# Fitting a minibinder to a bacterial deaminase-reductase domain protein

This site on a bacterial bifunctional deaminase-reductase domain protein poses a problem of mixed chemistry. Aromatic and aliphatic side chains lie among carboxylates and backbone polar groups, so a binder must cover greasy surface while compensating polar atoms for the water they lose. All structures and outcomes here are computed predictions, not measurements.

Target sequence: MRKITLYMQSSVDGIVSDPDRWANISDEILEDALQMYDNIGTVVFGGRSYPSMAQYWTGAEQTSTSELERAFAKKINEIDKIVISRSPVKTAWKNSRCIQVADEDALFAAVQKLRSSKGGPISVEAGVKLWQLFLQNRLYDELWMLVHPAIAGNGQRLFDVEDGARLQFLASRSYENGVMGLRYALDRTGFI

Starting 63-residue binder: SSFFFFEFLLYYFLKNYLKDLSSEELRELLSMPDSEADKKVSEISPDGHVIKLFQAVRDIMNQ

Folding the sequences together gives this model.
């Protein structure tokens, strides 16, 4: 069965909105992320950002003057992509397809079918709402967080769901700019 | 608005291309009317790649 990773960034206090107030991305983080994508078979997008991402990245390998940006463009253009949306989405971006889901039951069924299909690990790179649905429905094996060294105070909370979960520590890494990379596995071996 | 990792990439690269702007100046550009913002970005950077990147970041931020 294919492994599903939920990947997200937040402030120390778990805020995901208005990232210019708290986020500090660096080349070091991006170089690690690029290496991570060498091991990812499929990326999941939400329907809102997909059109703009498709329009931008399609030509970026040829037009960018940044070696790092060109490397990401090559990676994201080649990788298998799935858009999960309530509405149909045109999938003109290379190696893309849309899975239309009306509700959480349909999402669960679609993800279980995807998990049983052929391919490598799956990374969920969706917007916060879809990402939270994966979390809430336990549709993941691993949780990967970049925690930025700031307290945002106000904003949209990443973990604004009622369902708790136990996690098993897998790995951590500190970056020179004070960001912490945290990787956990969902603990399914607990009490049923 | 919230950004997931690939949206962060676009914002990060945009800040690098426009690194002479303060965060406040960049935020102002992203909130201007589109034609005015595009003209100003083209004046700052005539690179057609940077204009496309700016437009993509603005589209994502406007949801």
């Amino acid at each position: 069965m294919r492994k599903i990773t939920l990947y997200m960034q937040s402030s120390v206090d778990g805020i995901v909105s208005d990232p210019d107030r708290w986020a500090n991305i660096s080349d070091e983080i991006l170089e690690d992320a690029l290496q991570m994508y060498d091991n990812i078979g499929t990326v999941v997008f939400g329907g809102r950002s997909y059109p703009s991402m498709a329009q931008y990245w399609t030509g970026a390998e040829q037009t960018s003057t940044s070696e790092l940006e060109r490397a990401f463009a090559k990676k994201i253009n080649e990788i298998d992509k799935i858009v999960i949306s309530r509405s149909p989405v045109k999938t003109a971006w290379k190696n893309s397809r849309c899975i239309q889901v009306a509700d959480e039951d349909a999402l669960f069924a679609a993800v279980q079918k995807l998990r049983s299909s052929k391919g490598g690990p799956i990374s969920v790179e969706a917007g916060v709402k879809l990402w939270q649905l994966f979390l809430q429905n336990r549709l993941y094996d691993e949780l990967w967080m970049l925690v930025h060294p700031a307290i945002a105070g106000n904003g949209q909370r990443l973990f604004d769901v009622e369902d708790g979960a136990r996690l098993q520590f897998l790995a951590s890494r500190s970056y020179e700019n004070g960001v912490m990379g945290l990787r956990y596995a969902l603990d399914r071996t607990g009490f049923i | 608005s919230s950004f997931f990792f690939f949206e962060f990439l676009l914002y990060y690269f945009l800040k690098n291309y426009l690194k002479d702007l303060s965060s406040e100046e960049l935020r102002e550009l992203l909130s201007m009317p589109d034609s005015e913002a595009d003209k100003k970005v083209s004046e700052i950077s005539p690179d057609g790649h940077v204009i496309k990147l700016f437009q993509a970041v603005r589209d994502i931020m406007n949801q």

The binder engages through its N-terminal loop and phenylalanine-rich first helix, while its fourth helix lies against target Tyr56. Each design applies substitutions to the baseline, the best binder so far, and is compared with it.

## 1. Positions 3, 5, 13 and 53

The first design combines p.Phe3Val, p.Phe5Ile, p.Phe13Leu and p.Leu53Ile. The outgoing residues touch, respectively, the target's Pro19, a pocket including Tyr7 and Phe72, a patch around Leu68, and Tyr56.

The modelled interaction gets weaker. Val3 moves to target Met8 and Val16, Ile5 misses target Phe72, and Leu13 retains only target Glu69. Smaller side chains probably cover too little surface, though no single substitution can be blamed.

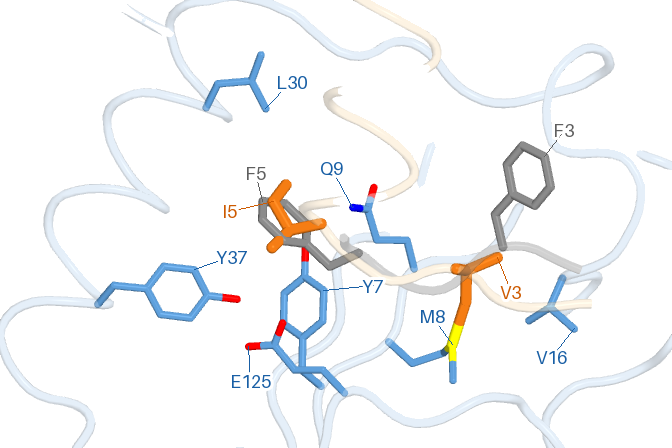
Close-up of p.Phe5Ile and p.Phe3Val near target Tyr7, Met8 and Val16, with old side chains gray, new ones orange and target residues blue. In every panel, a dashed line is a polar contact in that particular model; the text goes by what most predictions agree on, which may be fewer bonds.

## 2. Positions 17 and 53

Here p.Tyr17Lys replaces a hydrogen-bond partner of target Ser64 and Glu69, and p.Leu53Asn changes the residue against target Tyr56.

The pair is predicted to be harmless but brings no advance, so the baseline stays. Lys17 forms a salt bridge with target Glu69, and Asn53 hydrogen-bonds to target Tyr56, apparently exchanging comparable interactions.

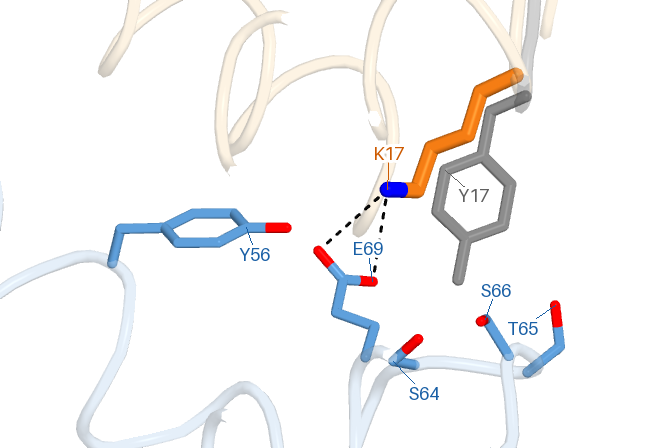
p.Tyr17Lys beside target Ser64 and Glu69.

## 3. Positions 17 and 20

With p.Tyr17Asp, the same tyrosine changes, while p.Asp20Gly alters a loop residue lacking steady target contact.

This is expected to reduce affinity. Neither new residue engages the target. Aspartate may be too short and repelled by target Glu69, and glycine could loosen the loop.

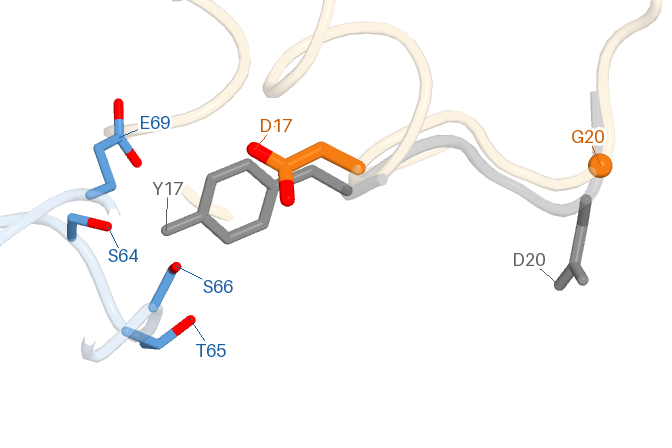
p.Tyr17Asp with target Ser64, Thr65 and Glu69.

## 4. Positions 5 and 27

The substitution p.Phe5Tyr adds a hydroxyl to the pocket ring, and p.Arg27Asn removes a salt bridge to target Asp20.

The modelled interface deteriorates. Tyr5 trades target Leu30 and Phe72 for Glu125, while Asn27 makes only a hydrogen bond to target Asp20. Either altered packing or the lost charge could be responsible.

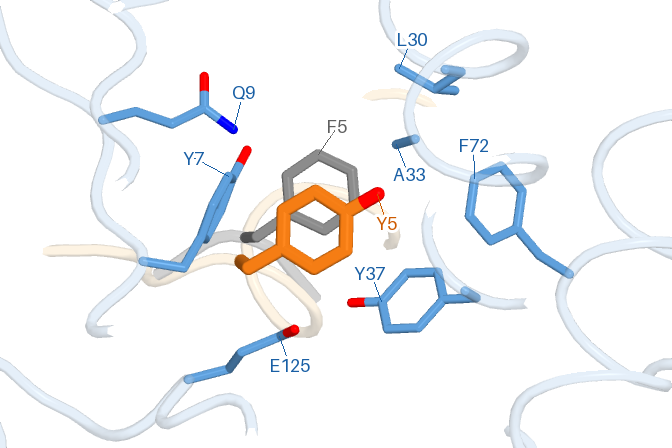
p.Phe5Tyr among target Tyr7, Tyr37 and Phe72.

## 5. Positions 17 and 53

This design pairs p.Tyr17Lys, at the contact with target Ser64 and Glu69, with p.Leu53Pro, facing target Tyr56.

It is predicted to be severely harmful, and no reliable binding arrangement emerges. Since design 2 tolerates Lys17, proline is the likely cause: it cannot donate the backbone hydrogen bond needed within the fourth helix.

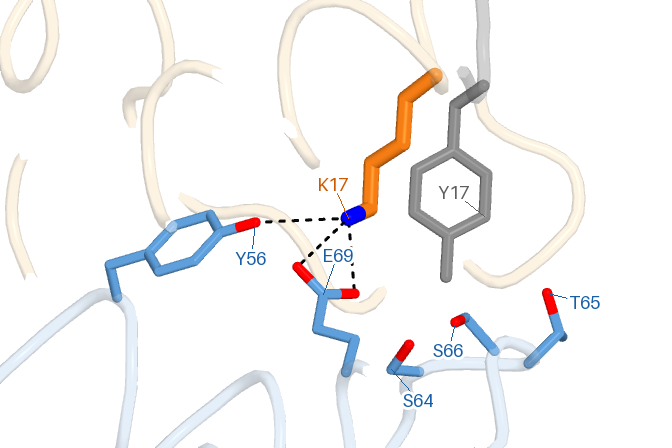
p.Tyr17Lys with target Tyr56, Ser64 and Glu69.

## 6. Positions 2 and 49

Next, p.Ser2Glu replaces a contact with target Val16, and p.His49Tyr replaces a ring hydrogen-bonded to target Tyr56, Thr63 and Glu69.

The modelled interaction gets much weaker. Glu2 shifts to target Val128, and Tyr49 loses the bond to target Thr63 and packing on Ala60. Charge beside nonpolar surface and an oversized ring are both plausible penalties.

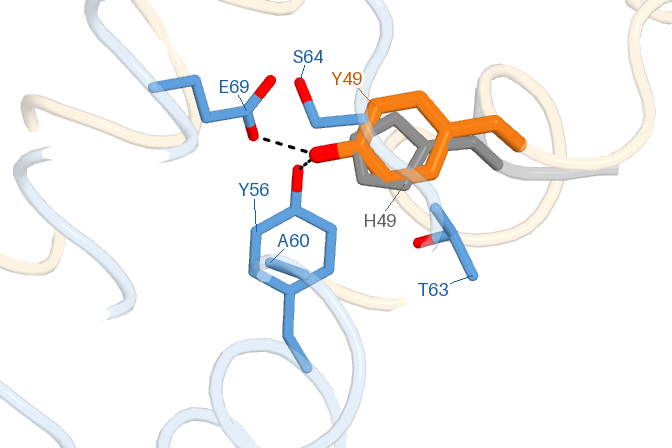
p.His49Tyr near target Tyr56, Thr63 and Glu69.

## 7. Positions 5 and 7

Here p.Phe5Glu puts charge at the pocket position, and p.Glu7Tyr replaces a residue that grazes target Ser49 and Met53.

Expected affinity is essentially unchanged, and the baseline stands. The binder repositions, with Tyr7 against target Pro19 and Glu5 only brushing target Gln9. This shift means the result says little about the pocket's tolerance for charge.

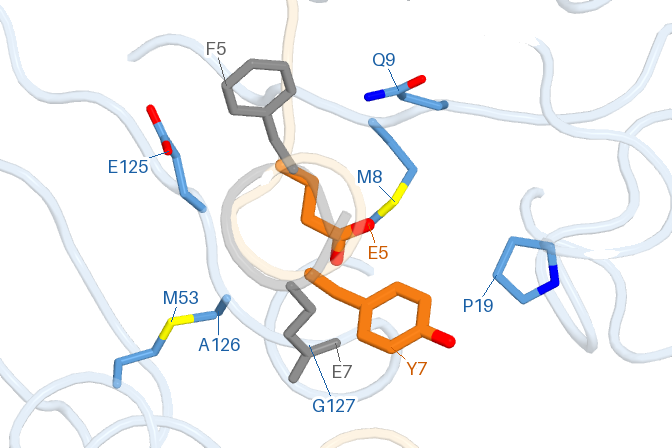
p.Phe5Glu and p.Glu7Tyr near target Gln9 and Pro19.

## 8. Positions 8 and 9

Two neighbors shrink through p.Phe8Leu and p.Leu9Val. Phe8 touches target Gln9, Pro19, Trp22, Ala23 and Ile25; Leu9 touches target Leu30, Trp57 and Phe72.

The modelled interface improves, making this the baseline. Of those partners, only Trp22 is lost. Binder Phe5 gains target Ile29 and Leu146, and the Phe3 backbone bonds to target Gln9, suggesting that less bulk lets the helix seat better.

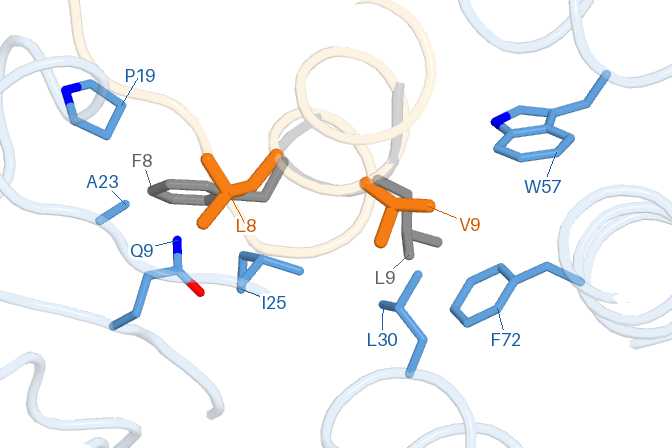
p.Phe8Leu and p.Leu9Val among target Pro19, Ile25 and Trp57.

## 9. Positions 2, 4, 6 and 10

This design introduces p.Ser2Thr, p.Phe4Asn, p.Phe6Pro and p.Leu10Ile. On the target, Ser2 meets Val16, both phenylalanines contact Phe45 and Glu125, and Leu10 covers Met53, Tyr56 and Trp57.

The set is expected to enhance affinity and is carried forward. Thr2 adds target Val128, Asn4 hydrogen-bonds to the target Glu125 backbone, and Ile10 retains both aromatic partners. The Pro6 backbone bonds to target Trp57, and proline often suits a helix's first turn. Polar pairing may outweigh lost bulk, but the credit is shared.

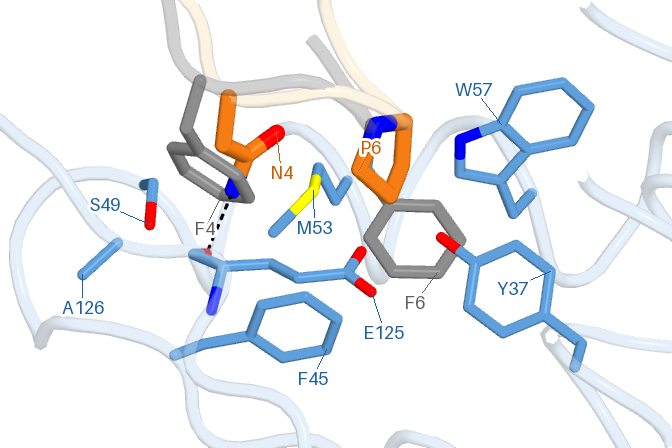
p.Phe6Pro and p.Phe4Asn near target Phe45, Trp57 and Glu125.

## 10. Positions 3 and 53

The substitutions p.Phe3Leu and p.Leu53Phe change the residues resting on target Pro19 and Tyr56, respectively.

The modelled interface deteriorates sharply. Both contacts persist and Phe53 adds target Ala60, but hydrogen bonds from binder His49 to target Tyr56 and binder Pro6 to target Trp57 disappear. The larger ring may disturb this region.

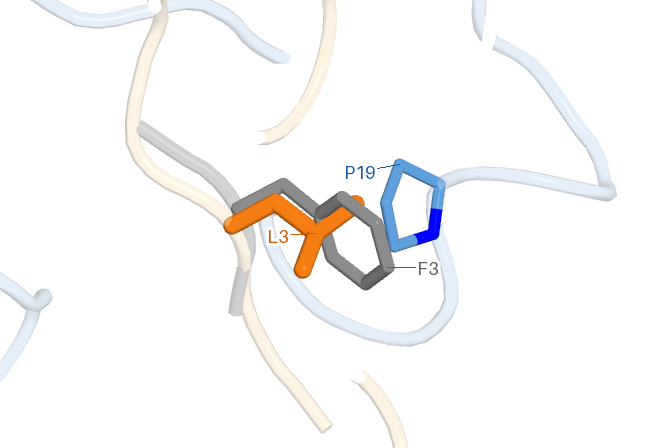
p.Phe3Leu beside target Pro19.

## 11. Positions 4, 13, 53 and 59

Here p.Asn4Phe, p.Phe13Trp, p.Leu53Phe and p.Asp59Ala come together. The old residues, respectively, bond to the target's Glu125 backbone, cover its Leu68 patch, touch its Tyr56 and skim its Ser52.

The combination is predicted to be very harmful, yielding no dependable placement of the binder. Crowding is conceivable, but there are no contacts to interpret.

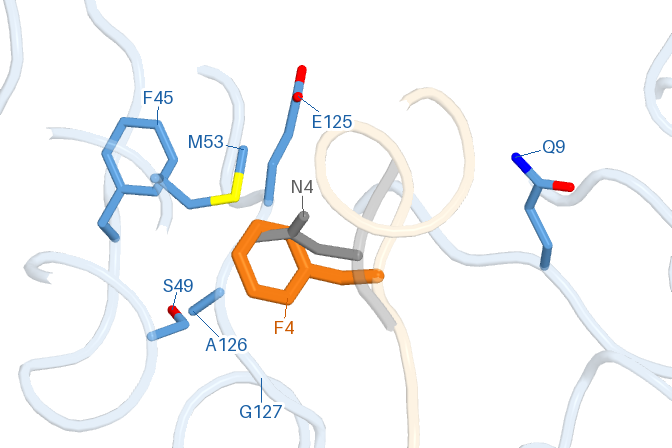
p.Asn4Phe with target Phe45, Met53 and Glu125.

## 12. Positions 5 and 17

With p.Phe5Ile, the binder gives up a ring that reaches target Ile29, Phe72 and Leu146; p.Tyr17Trp replaces a residue now bonded to target Thr65.

Expected affinity falls steeply. Ile5 touches only target Tyr7, Tyr37 and Glu125, and Trp17 hardly meets target Thr65. An underfilled pocket and a missing hydroxyl may both contribute.

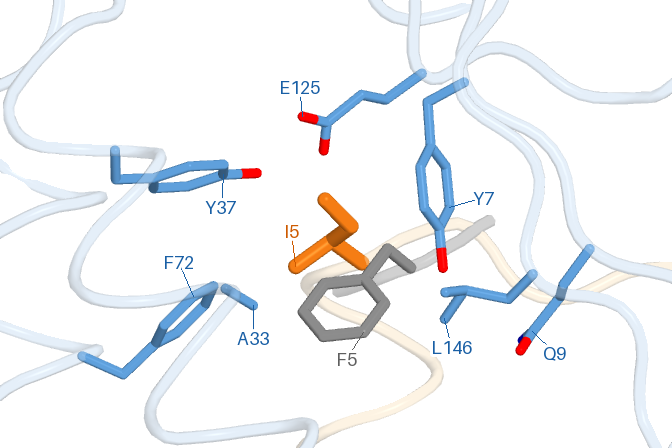
p.Phe5Ile among target Tyr7, Phe72 and Leu146.

## 13. Positions 4 and 52

This time p.Asn4Phe, at the bond to the target Glu125 backbone, accompanies p.Lys52Ala, which shortens a side chain lying on target Tyr56.

The modelled interaction gets weaker. Phe4 packs against target Glu125 and Ala126 without the hydrogen bond, and Ala52 scarcely reaches target Tyr56. The result is consistent with a preference for Asn4, without isolating it.

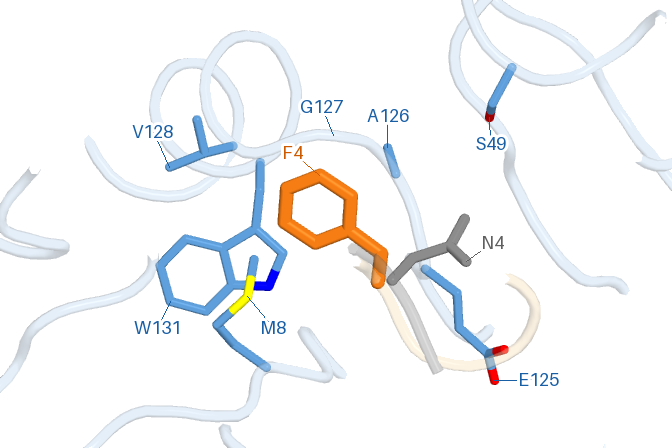
p.Asn4Phe near target Glu125, Ala126 and Trp131.

## 14. Positions 9 and 52

The substitution p.Val9Trp enlarges the residue against target Leu30, Trp57 and Phe72, while p.Lys52Ile changes a neighbor of target Tyr56.

Together they are predicted to be strongly harmful. Ile52 keeps its partner, but Trp9 exchanges target Trp57 for Ala33, and binder Phe5 loses target Ile25. The indole probably displaces the helix.

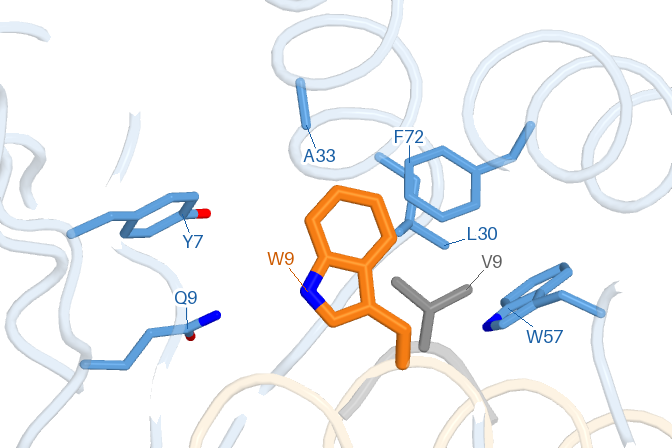
p.Val9Trp among target Leu30, Trp57 and Phe72.

## 15. Positions 7 and 12

Here p.Glu7Gln neutralizes a residue on target Met53, and p.Tyr12His replaces a ring that contacts target Ile25 and Ser26 and hydrogen-bonds to Asp27.

The changes are predicted to be harmless, without displacing the baseline. Gln7 adds a bond to target Ser52. His12 bonds to target Asp27 and the Ile25 backbone, so either polar ring seems adequate.

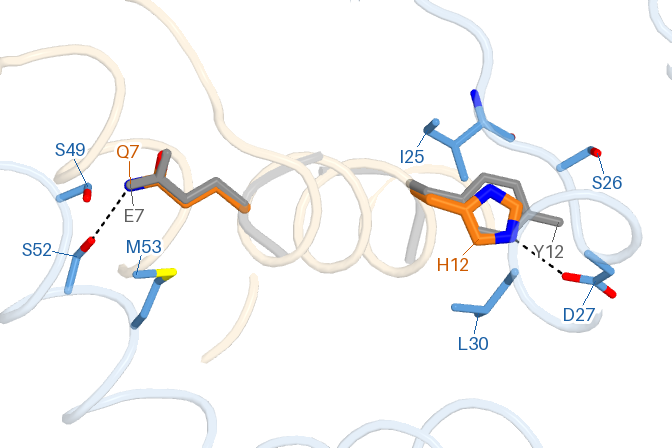
p.Tyr12His and p.Glu7Gln with target Ile25, Asp27 and Ser52.

## 16. Positions 7 and 53

This design joins p.Glu7Gln and p.Leu53Asn, at residues contacting target Met53 and Tyr56, respectively.

The modelled interaction gets stronger, and both enter the baseline. Gln7 keeps its packing, Asn53 adds a hydrogen bond to target Tyr56, and binder Tyr17 regains target Ser64 and Glu69. Each substitution also appears in an earlier neutral design, so the benefit may depend on context.

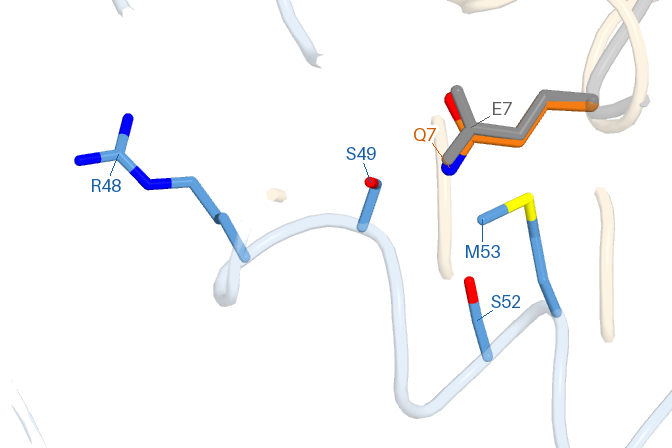
p.Glu7Gln near target Ser49, Ser52 and Met53.

## 17. Positions 4 and 5

The substitution p.Asn4Gln lengthens the amide bonded to the target Glu125 backbone, and p.Phe5Ile replaces the ring reaching target Ile25, Ile29 and Leu146.

This is expected to reduce affinity greatly. Gln4 bonds instead to the backbones of target Tyr7, Val124 and Ala126, Ile5 misses those three aliphatic partners, and binder Ser1 loses its backbone pairing with target Asp18. The new bonds seemingly cannot offset the rearranged N-terminus.

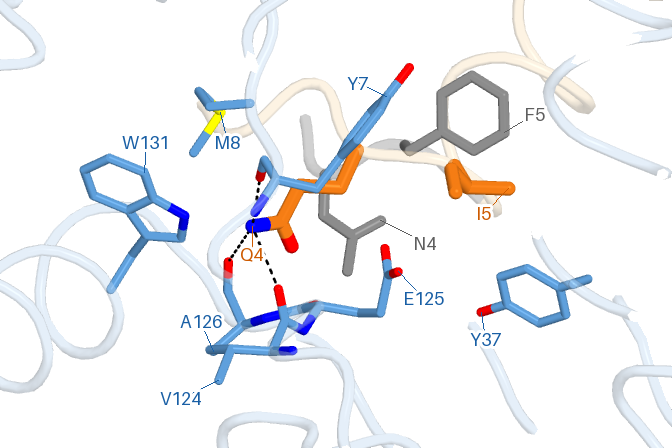
p.Phe5Ile and p.Asn4Gln near target Tyr7, Val124 and Glu125.

## What this target wants from a binder

The overall best is design 16, which accumulates the substitutions of designs 8, 9 and 16. Its modelled interface is confident and far better than the starting one.

Final binder: STFNFPQLVIYYFLKNYLKDLSSEELRELLSMPDSEADKKVSEISPDGHVIKNFQAVRDIMNQ

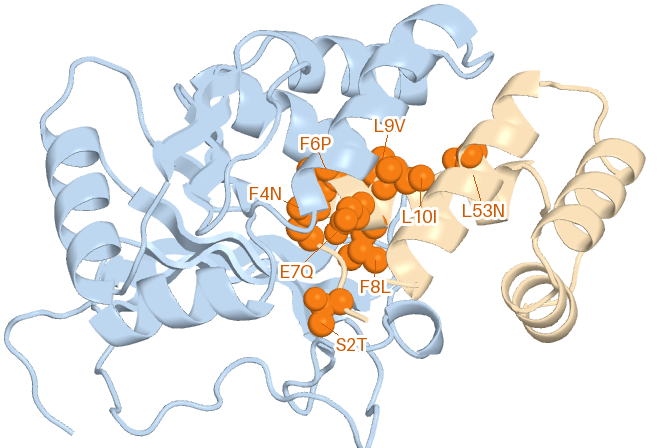
The final complex, with the target pale blue, the binder pale orange and side chains differing from the start as orange spheres.

The predictions favor a hydrophobic anchor flanked by compact residues. Binder Phe5 fills the pocket around target Tyr7, Phe72 and Leu146, while Pro6, Leu8, Val9 and Ile10 cover adjacent surface. Binder Phe3 and Phe13 rest on target Pro19 and Leu68, respectively.

They also favor well-placed polar groups: binder Ser1 at target Asp18, Thr2 beside target Val16, Asn4 at the target Glu125 backbone and Arg27 at target Asp20. Binder position 12 accepts tyrosine or histidine, position 17 tyrosine or lysine, and position 7 glutamine. Binder His49 and Asn53 hydrogen-bond to target Tyr56.

The predictions discourage proline within the fourth helix, isoleucine or tyrosine at position 5, larger residues at 4, 9, 49 and 53, and aspartate or tryptophan at 17. These substitutions all come in combinations, so their individual effects remain inferences.